# Fitting a nanobody to a helical face of a ModE-family regulator

How does a binder grip helices where greasy side chains sit right beside charged ones? Covering the first kind pays, but burying the second without a partner costs. That was the problem posed by our target, a putative ModE-family transcriptional regulator from Chthoniobacter. Every structure and binding outcome here was computed, with no affinity measurements behind it.

The target sequence: MTEPTLKVRVRIMNDEQIAFGPGKAQLLESLLATGSLNRTASLMKMSYVKALSLARTMNEQFAQPLVELARGGKQGGGTHVTELGRKVLAEYQAMADATEKAARPSWLRLRKLLRA

The starting nanobody: DVQLVESGGGLVQPGGSLRLSCAASGRTSGILLMGWFRQAPGKEREFVVAISYFGLTLDAVSLEGRFTISRDNAKNTVYLQINSLRPEDTAVYYCASAKDIEGIDYGAPSEWDYWGQGTLVTVSS

This is the structural model for those sequences.
């Protein structure tokens, strides 16, 4: 019943490090929705330490932080996406969308060659 | 404007599975969240599950993980896999989308911008 699908994953590389990609985009989505790094770790099924590391390494890749990590971390709240973080997420989503659209003619031709 | 069209509803037996689809069309750029609500006879519309553009899943705690959502951004389509169907799952299932995920009370229908017409799922006894 299910047809083959195209998944396009864009990664922005700085040397061998991922400056931004689908995981960091999902981090921003979750922080926008919840305002909480603790809840984000739970939603993304990772430890708090790993979620914090992801947020910190993301911030290091940009001229200014994409997220403001709360001092003290009360109730897991107080983590905010900055204005730069919102802009990066919006541009990244636009880039992902444009990439999938550009690939569509070739994808449709390739799809016909896949086993039914 | 955004149009949402659900499909895949029907009559199923208890214990069975069903896969619903929701295709979005129109001005779909900027839609960050897509999800599913349901409305059983005599009850209010209740949140089931949602998924963000990059795959963040938001589930209703009361549904015990029997509902799985996935998203195909190339087709602007979301899917709802319903497993271990029970008679109490009988409802009209509605697709919804939201352009803003920040601070959203995703369980509240009023927070969602666009709605489909619904597809009926009937689980026979």
């Amino acid at each position: 019943m299910t047809e083959p699908t195209l998944k396009v994953r864009v990664r922005i590389m700085n040397d061998e490090q991922i400056a931004f990609g689908p995981g960091k985009a999902q981090l921003l989505e979750s922080l926008l929705a919840t305002g909480s790094l603790n809840r984000t770790a739970s939603l993304m099924k990772m430890s708090y330490v790993k979620a914090l590391s992801l947020a910190r390494t993301m911030n290091e890749q940009f001229a200014q932080p994409l997220v403001e990590l709360a001092r003290g971390g009360k109730q897991g709240g107080g983590t905010h996406v900055t204005e730069l973080g919102r802009k990066v997420l919006a541009e990244y989503q636009a880039m992902a969308d444009a990439t999938e659209k550009a690939a569509r003619p070739s994808w449709l031709r390739l799809r016909k060659l896949l086993r039914a | 404007d955004v149009q949402l069209v659900e499909s895949g509803g029907g009559l199923v037996q208890p214990g069975g599975s069903l896969r619903l689809s929701c295709a979005a069309s129109g001005r779909t750029s900027g839609i960050l969240l897509m999800g599913w609500f349901r409305q059983a006879p005599g009850k209010e519309r209740e949140f089931v599950v949602a998924i963000s553009y990059f795959g963040l899943t938001l589930d209703a705690v009361s549904l015990e993980g029997r509902f799985t959502i996935s998203r195909d951004n190339a087709k602007n389509t979301v899917y709802l896999q319903i497993n271990s169907l029970r008679p109490e799952d009988t409802a009209v299932y509605y697709c919804a989308s939201a352009k803003d995920i920040e601070g959203i009370d995703y369980g509240a229908p009023s927070e969602w911008d666009y709605w489909g017409q619904g597809t009926l799922v009937t689980v026979s006894s």

Numbering runs sequentially along each chain, without an antibody scheme. A script chose the changes, and each variant was made from and compared with the best design so far, the working design.

## I31Q and L58Y

The binder's I31, in CDR1, grazed target Q93, while L58, in CDR2, rested on target L43. With I31Q and L58Y in place, the binder was predicted to fall far behind the starting design. No reliable pose emerged, so the contacts could not explain why.

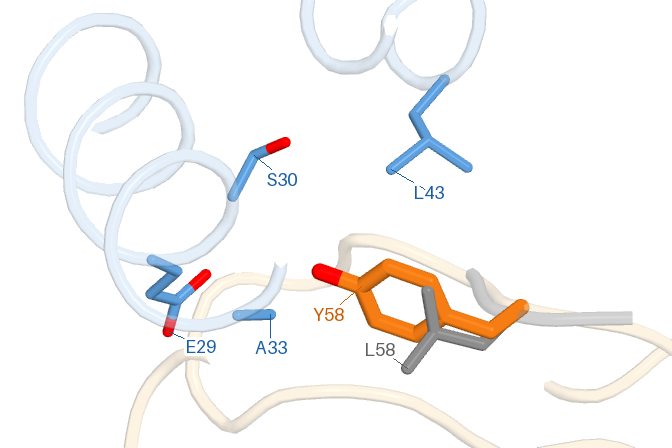
L58Y is overlaid on the earlier pose near target E29, S30, A33 and L43, with the old side chain gray, the new one orange and target residues blue. Each close-up shows one of several predicted models, with close polar atoms joined by dashes; the text counts only contacts that most of the models share.

## G30T and I104G

G30, in CDR1, brushed target Q93, and I104, in CDR3, brushed target A33. In the calculations, G30T with I104G appeared to boost binding, and this became the working design. T30 found no lasting partner, but the G104 backbone hydrogen-bonded to target R39. Elsewhere, binder L32 settled against target E29 and L32, and binder D100 paired with target R86. Shedding a side chain may have let CDR3 approach more closely, though neither change was tested alone.

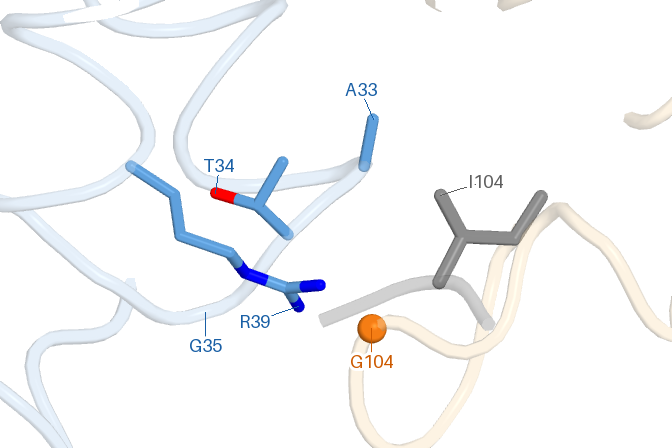
I104G is shown near target A33, T34, G35 and R39, with the old binder overlaid on the new pose.

## Y53G and K99Y

Y53, in CDR2, leaned on target Q93 and hydrogen-bonded through its backbone to target E29. K99, in CDR3, had no regular partner. So here was the deal with Y53G and K99Y: predicted binding was much worse. The model found no convincing pose. Glycine may have loosened CDR2, or tyrosine disturbed CDR3.

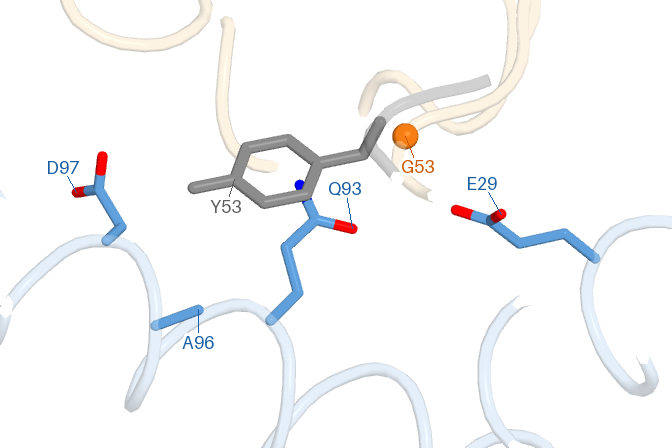
Y53G is overlaid on the earlier pose near target E29, Q93, A96 and D97.

## S52T and D100M

S52, in CDR2, touched and hydrogen-bonded to target E29, while D100, in CDR3, formed that salt bridge with target R86. Honestly, S52T with D100M looked like an improvement in predicted binding, and both were carried forward. T52 kept serine's contacts, M100 made no consistent ones, and binder L56 now reached target M44. Threonine's branching may have steadied the loop while preserving the hydroxyl. The salt bridge, apparently, was dispensable.

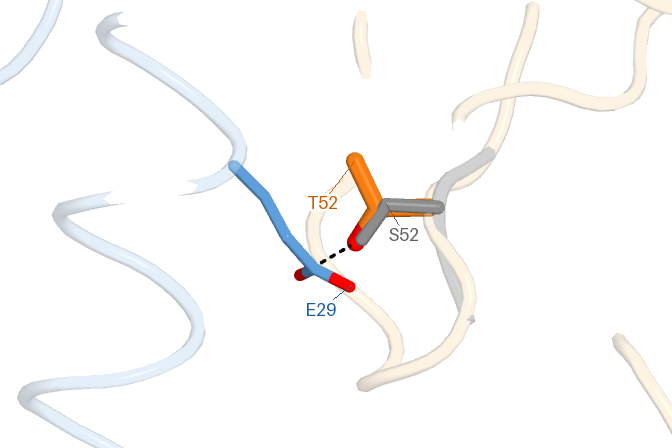
S52T is shown beside target E29.

## Y53R and L56D

Y53 still lay against target E29 and Q93, and L56, also in CDR2, nestled among target Q26, S30, L43 and M44. I'd call Y53R with L56D a heavy loser for predicted binding, so the working design stayed. No trustworthy pose came back. A carboxylate against leucine and methionine would be costly to strip of water, which made L56D a plausible suspect.

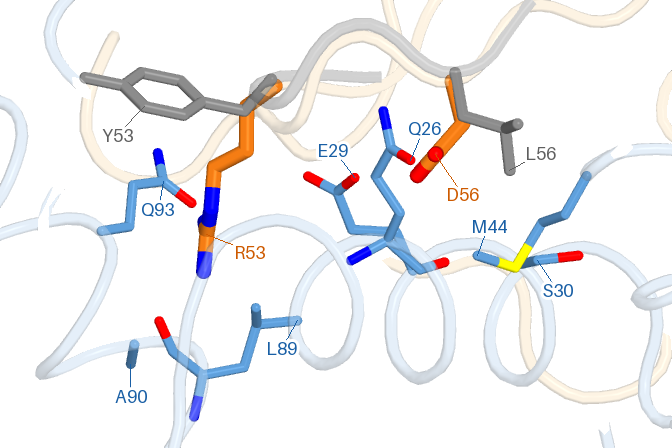
L56D and Y53R are overlaid on the earlier pose near target Q26, E29, S30, M44 and Q93.

## Y53K, F54Y and G104K

Next door to Y53, F54 sat among target A25, E29, L89, Y92, Q93 and A96, its backbone hydrogen-bonding to target Q26 and E29. G104 held target R39. With Y53K, F54Y and G104K in place, the binder was predicted to badly underperform the working design. K53 gained a salt bridge to target D97, but Y54 lost target L89 and A96, and K104 lost the bond to R39. Perhaps the added hydroxyl suited that greasy hollow poorly, and lysine was unwelcome near arginine.

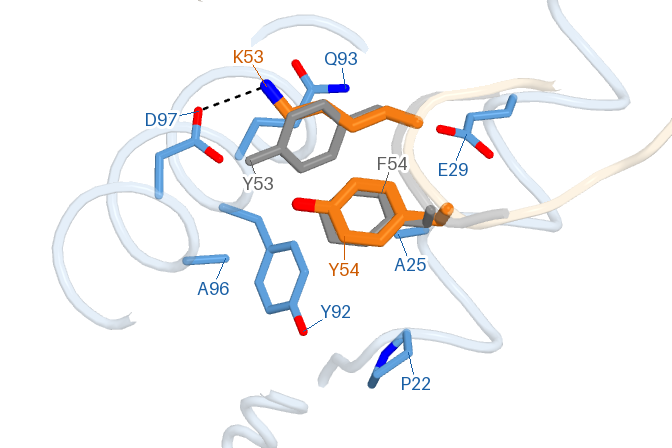
F54Y and Y53K are shown among target A25, E29, Y92, Q93, A96 and D97.

## Y53F and I101L

Y53 touched target E29 and Q93, and I101, in CDR3, lay on target A33. By the calculations, Y53F with I101L appeared neutral, and neither was kept. F53 preserved tyrosine's contacts and also touched target D97, while L101 stayed on A33. The tyrosine hydroxyl seemed to contribute little.

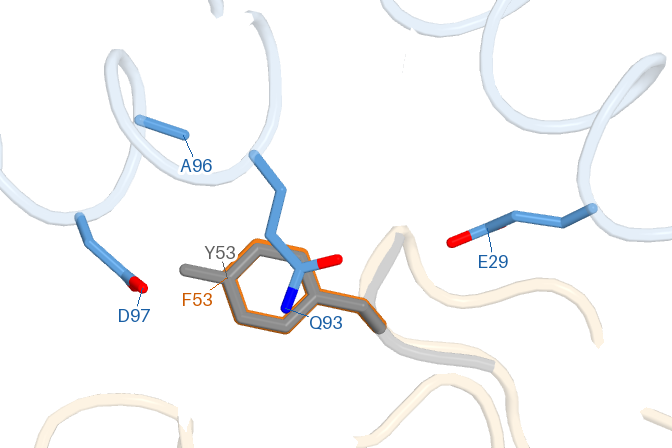
Y53F is shown near target E29, Q93, A96 and D97.

## L56M and G104D

L56 covered the patch around target L43, and the G104 backbone met target R39. The story with L56M and G104D was much weaker predicted binding. D104 did form a salt bridge with R39, but M56 lost target S30, and binder I101 and Y106 came off target A33 and T34. A side chain at 104 may have displaced CDR3, although methionine could share the blame.

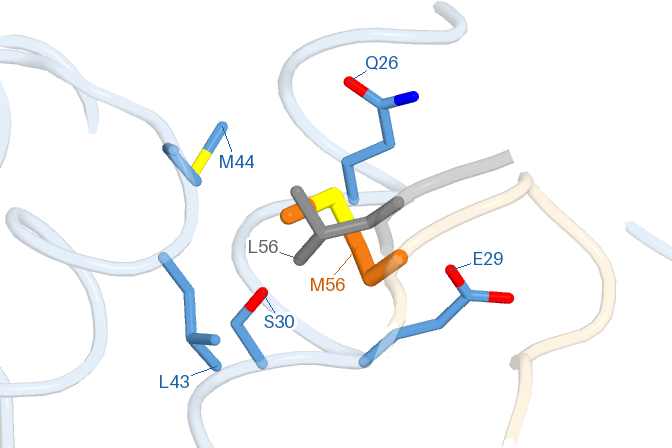
L56M is shown among target Q26, E29, S30, L43 and M44.

## L56Q and G104Y

The same residues, L56 by target L43 and G104 by target R39, changed again. Frankly, L56Q with G104Y looked like a long step backward in the predictions. No dependable pose was found. A polar amide on a greasy patch, or a ring where glycine had been, could each account for that.

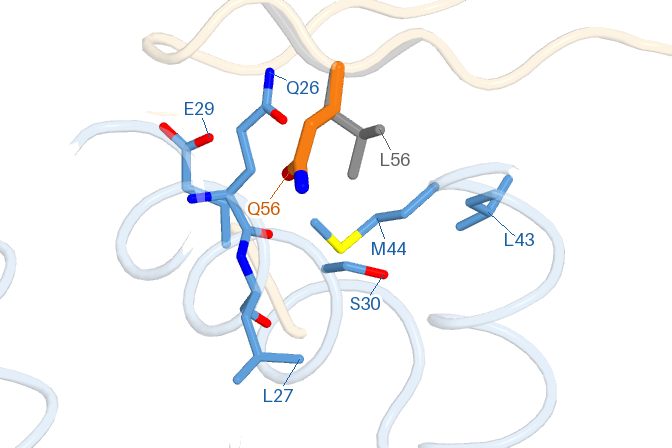
L56Q is overlaid on the earlier pose near target Q26, S30, L43 and M44.

## Y53K, F54D and L56Y

Together, Y53, F54 and L56 spanned the target from Q93, across E29, to M44. I'd call Y53K, F54D and L56Y a decisive loser for modelled binding. The complex had no credible pose. Aspartate at 54 would trade the ring's packing for a negative charge beside target E29, though the three effects could not be separated.

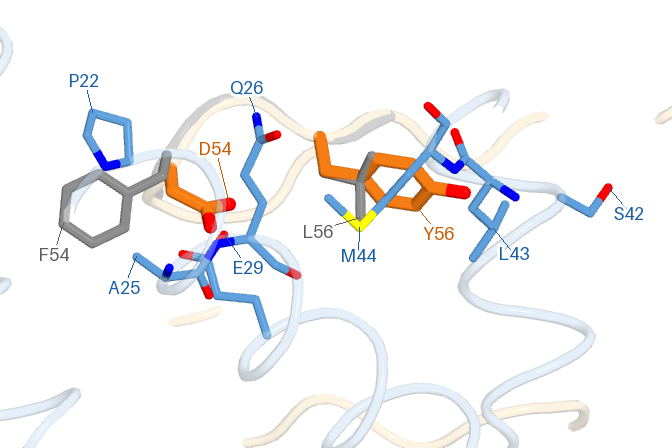
F54D and L56Y are overlaid on the earlier pose near target A25, Q26, E29, L43 and M44.

## Y53L and F54Y

Y53 bordered target E29 and Q93, and F54 filled the hollow by target A25 and Y92. With Y53L and F54Y in place, the binder was predicted to trail the working design by a wide margin. L53 kept Q93 but lost the backbone bond to E29, and binder G104 let go of target R39. Y54 again missed target L89 and A96, strengthening the suspicion that its hydroxyl did not fit.

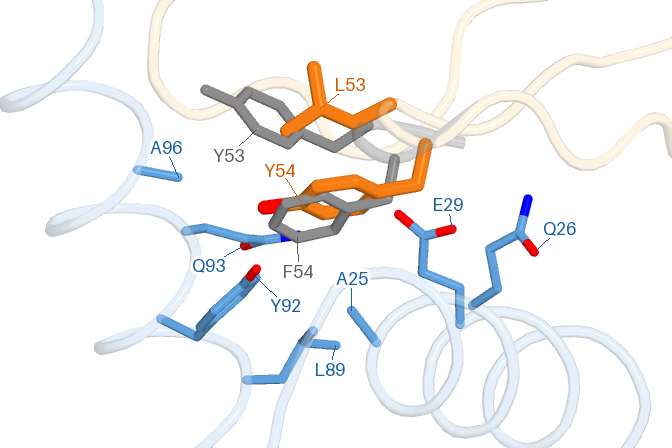
F54Y and Y53L are shown among target A25, E29, L89, Y92, Q93 and A96.

## S29Y, T52I and F54S

The backbone of binder S29, in CDR1, hydrogen-bonded to target Q93, T52 bonded to target E29, and F54 occupied its hollow. In the modelling, S29Y, T52I and F54S appeared to compromise binding severely. No pose could be trusted. Losing both threonine's hydroxyl and phenylalanine's ring probably undermined the grip around E29.

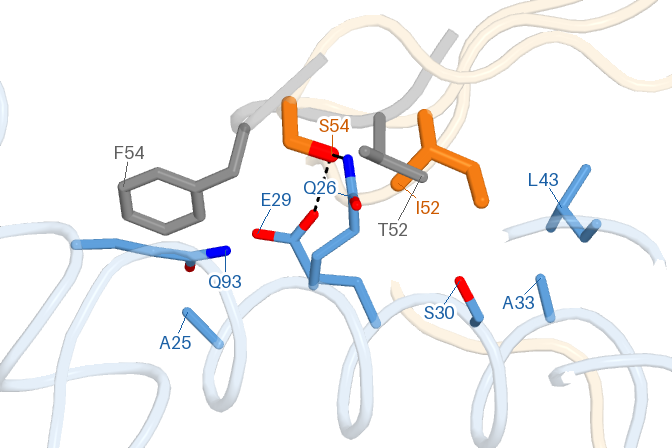
F54S and T52I are overlaid on the earlier pose near target A25, Q26, E29 and Q93.

## Y53R, M100G and E102P

Y53 touched target E29 and Q93, whereas M100 and E102, in CDR3, had no stable partners. Here was the deal with Y53R, M100G and E102P: predicted binding improved, giving a new working design. R53 kept tyrosine's contacts and added a salt bridge to target D97. G100 just brushed target L32, and P102 made no lasting contact. The charge pair may have helped, as may a reshaped CDR3. Arginine's presence here also pointed toward L56D as the trouble in their earlier pairing.

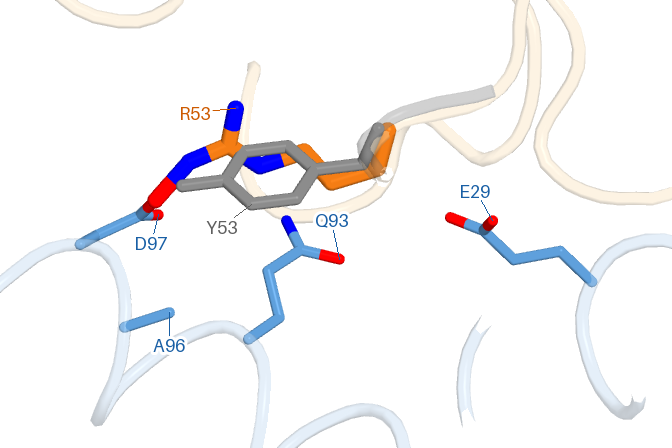
Y53R is shown near target E29, Q93, A96 and D97.

## L33R and G55R

Binder L33, in CDR1, skimmed target A33, and G55, in CDR2, skimmed target Q26. Honestly, L33R with G55R looked like a step backward for predicted binding, and it was dropped. R33 found no partner, while R55 pressed against target K7, plausibly causing repulsion. Binder L32 also lost its hold on target E29 and L32.

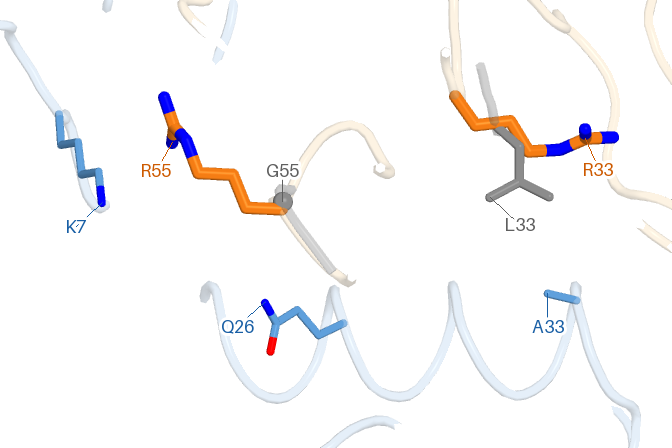
G55R and L33R are shown near target K7, Q26 and A33.

## I101V and A108S

I101 lay on target A33 and shared a backbone hydrogen bond with target L32. A108, also in CDR3, had no consistent contact. I'd call I101V with A108S neutral for predicted binding, so the working design stood. V101 kept A33 but lost the hydrogen bond, and S108 found no partner. A smaller greasy side chain seemed sufficient there.

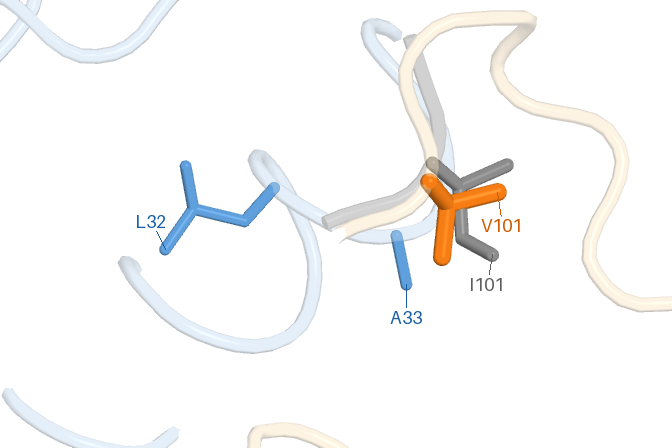
I101V is shown beside target L32 and A33.

## What this target wants

The best design carried G30T, S52T, Y53R, E102P, I104G and, by way of methionine, D100G. It had a confidently modelled interface and was predicted to bind far better than the start.

Its sequence: DVQLVESGGGLVQPGGSLRLSCAASGRTSTILLMGWFRQAPGKEREFVVAITRFGLTLDAVSLEGRFTISRDNAKNTVYLQINSLRPEDTAVYYCASAKGIPGGDYGAPSEWDYWGQGTLVTVSS

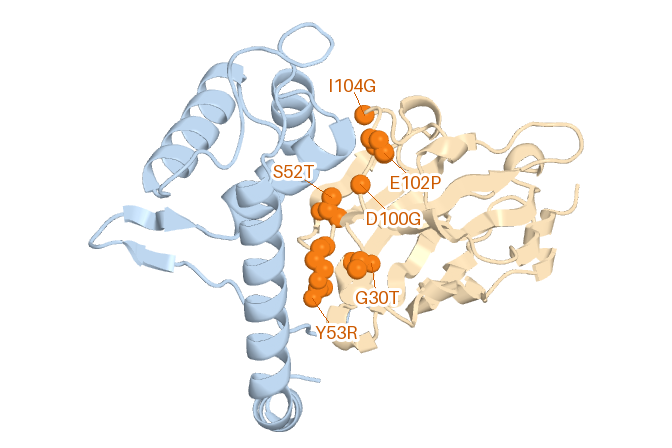
The final complex shows the target in pale blue and the binder in pale orange, with side chains that differ from the start as orange spheres.

The predictions favored a grip centered on CDR2. That meant a small hydroxyl side chain at binder position 52 for target E29, arginine at 53 reaching target D97, phenylalanine at 54 among target A25, Y92 and A96, and leucines at 56 and 58 over target L43. In CDR3, they favored glycine at 104, with its backbone meeting target R39, and accepted isoleucine, leucine or valine at 101 against target A33.

They disfavored variants that replaced F54, L56 or G104, even conservatively, or put positive charge near target K7. Because changes always came together, these preferences remain inferences. Still, in these models, a new salt bridge never rescued a variant that had given up its close packing.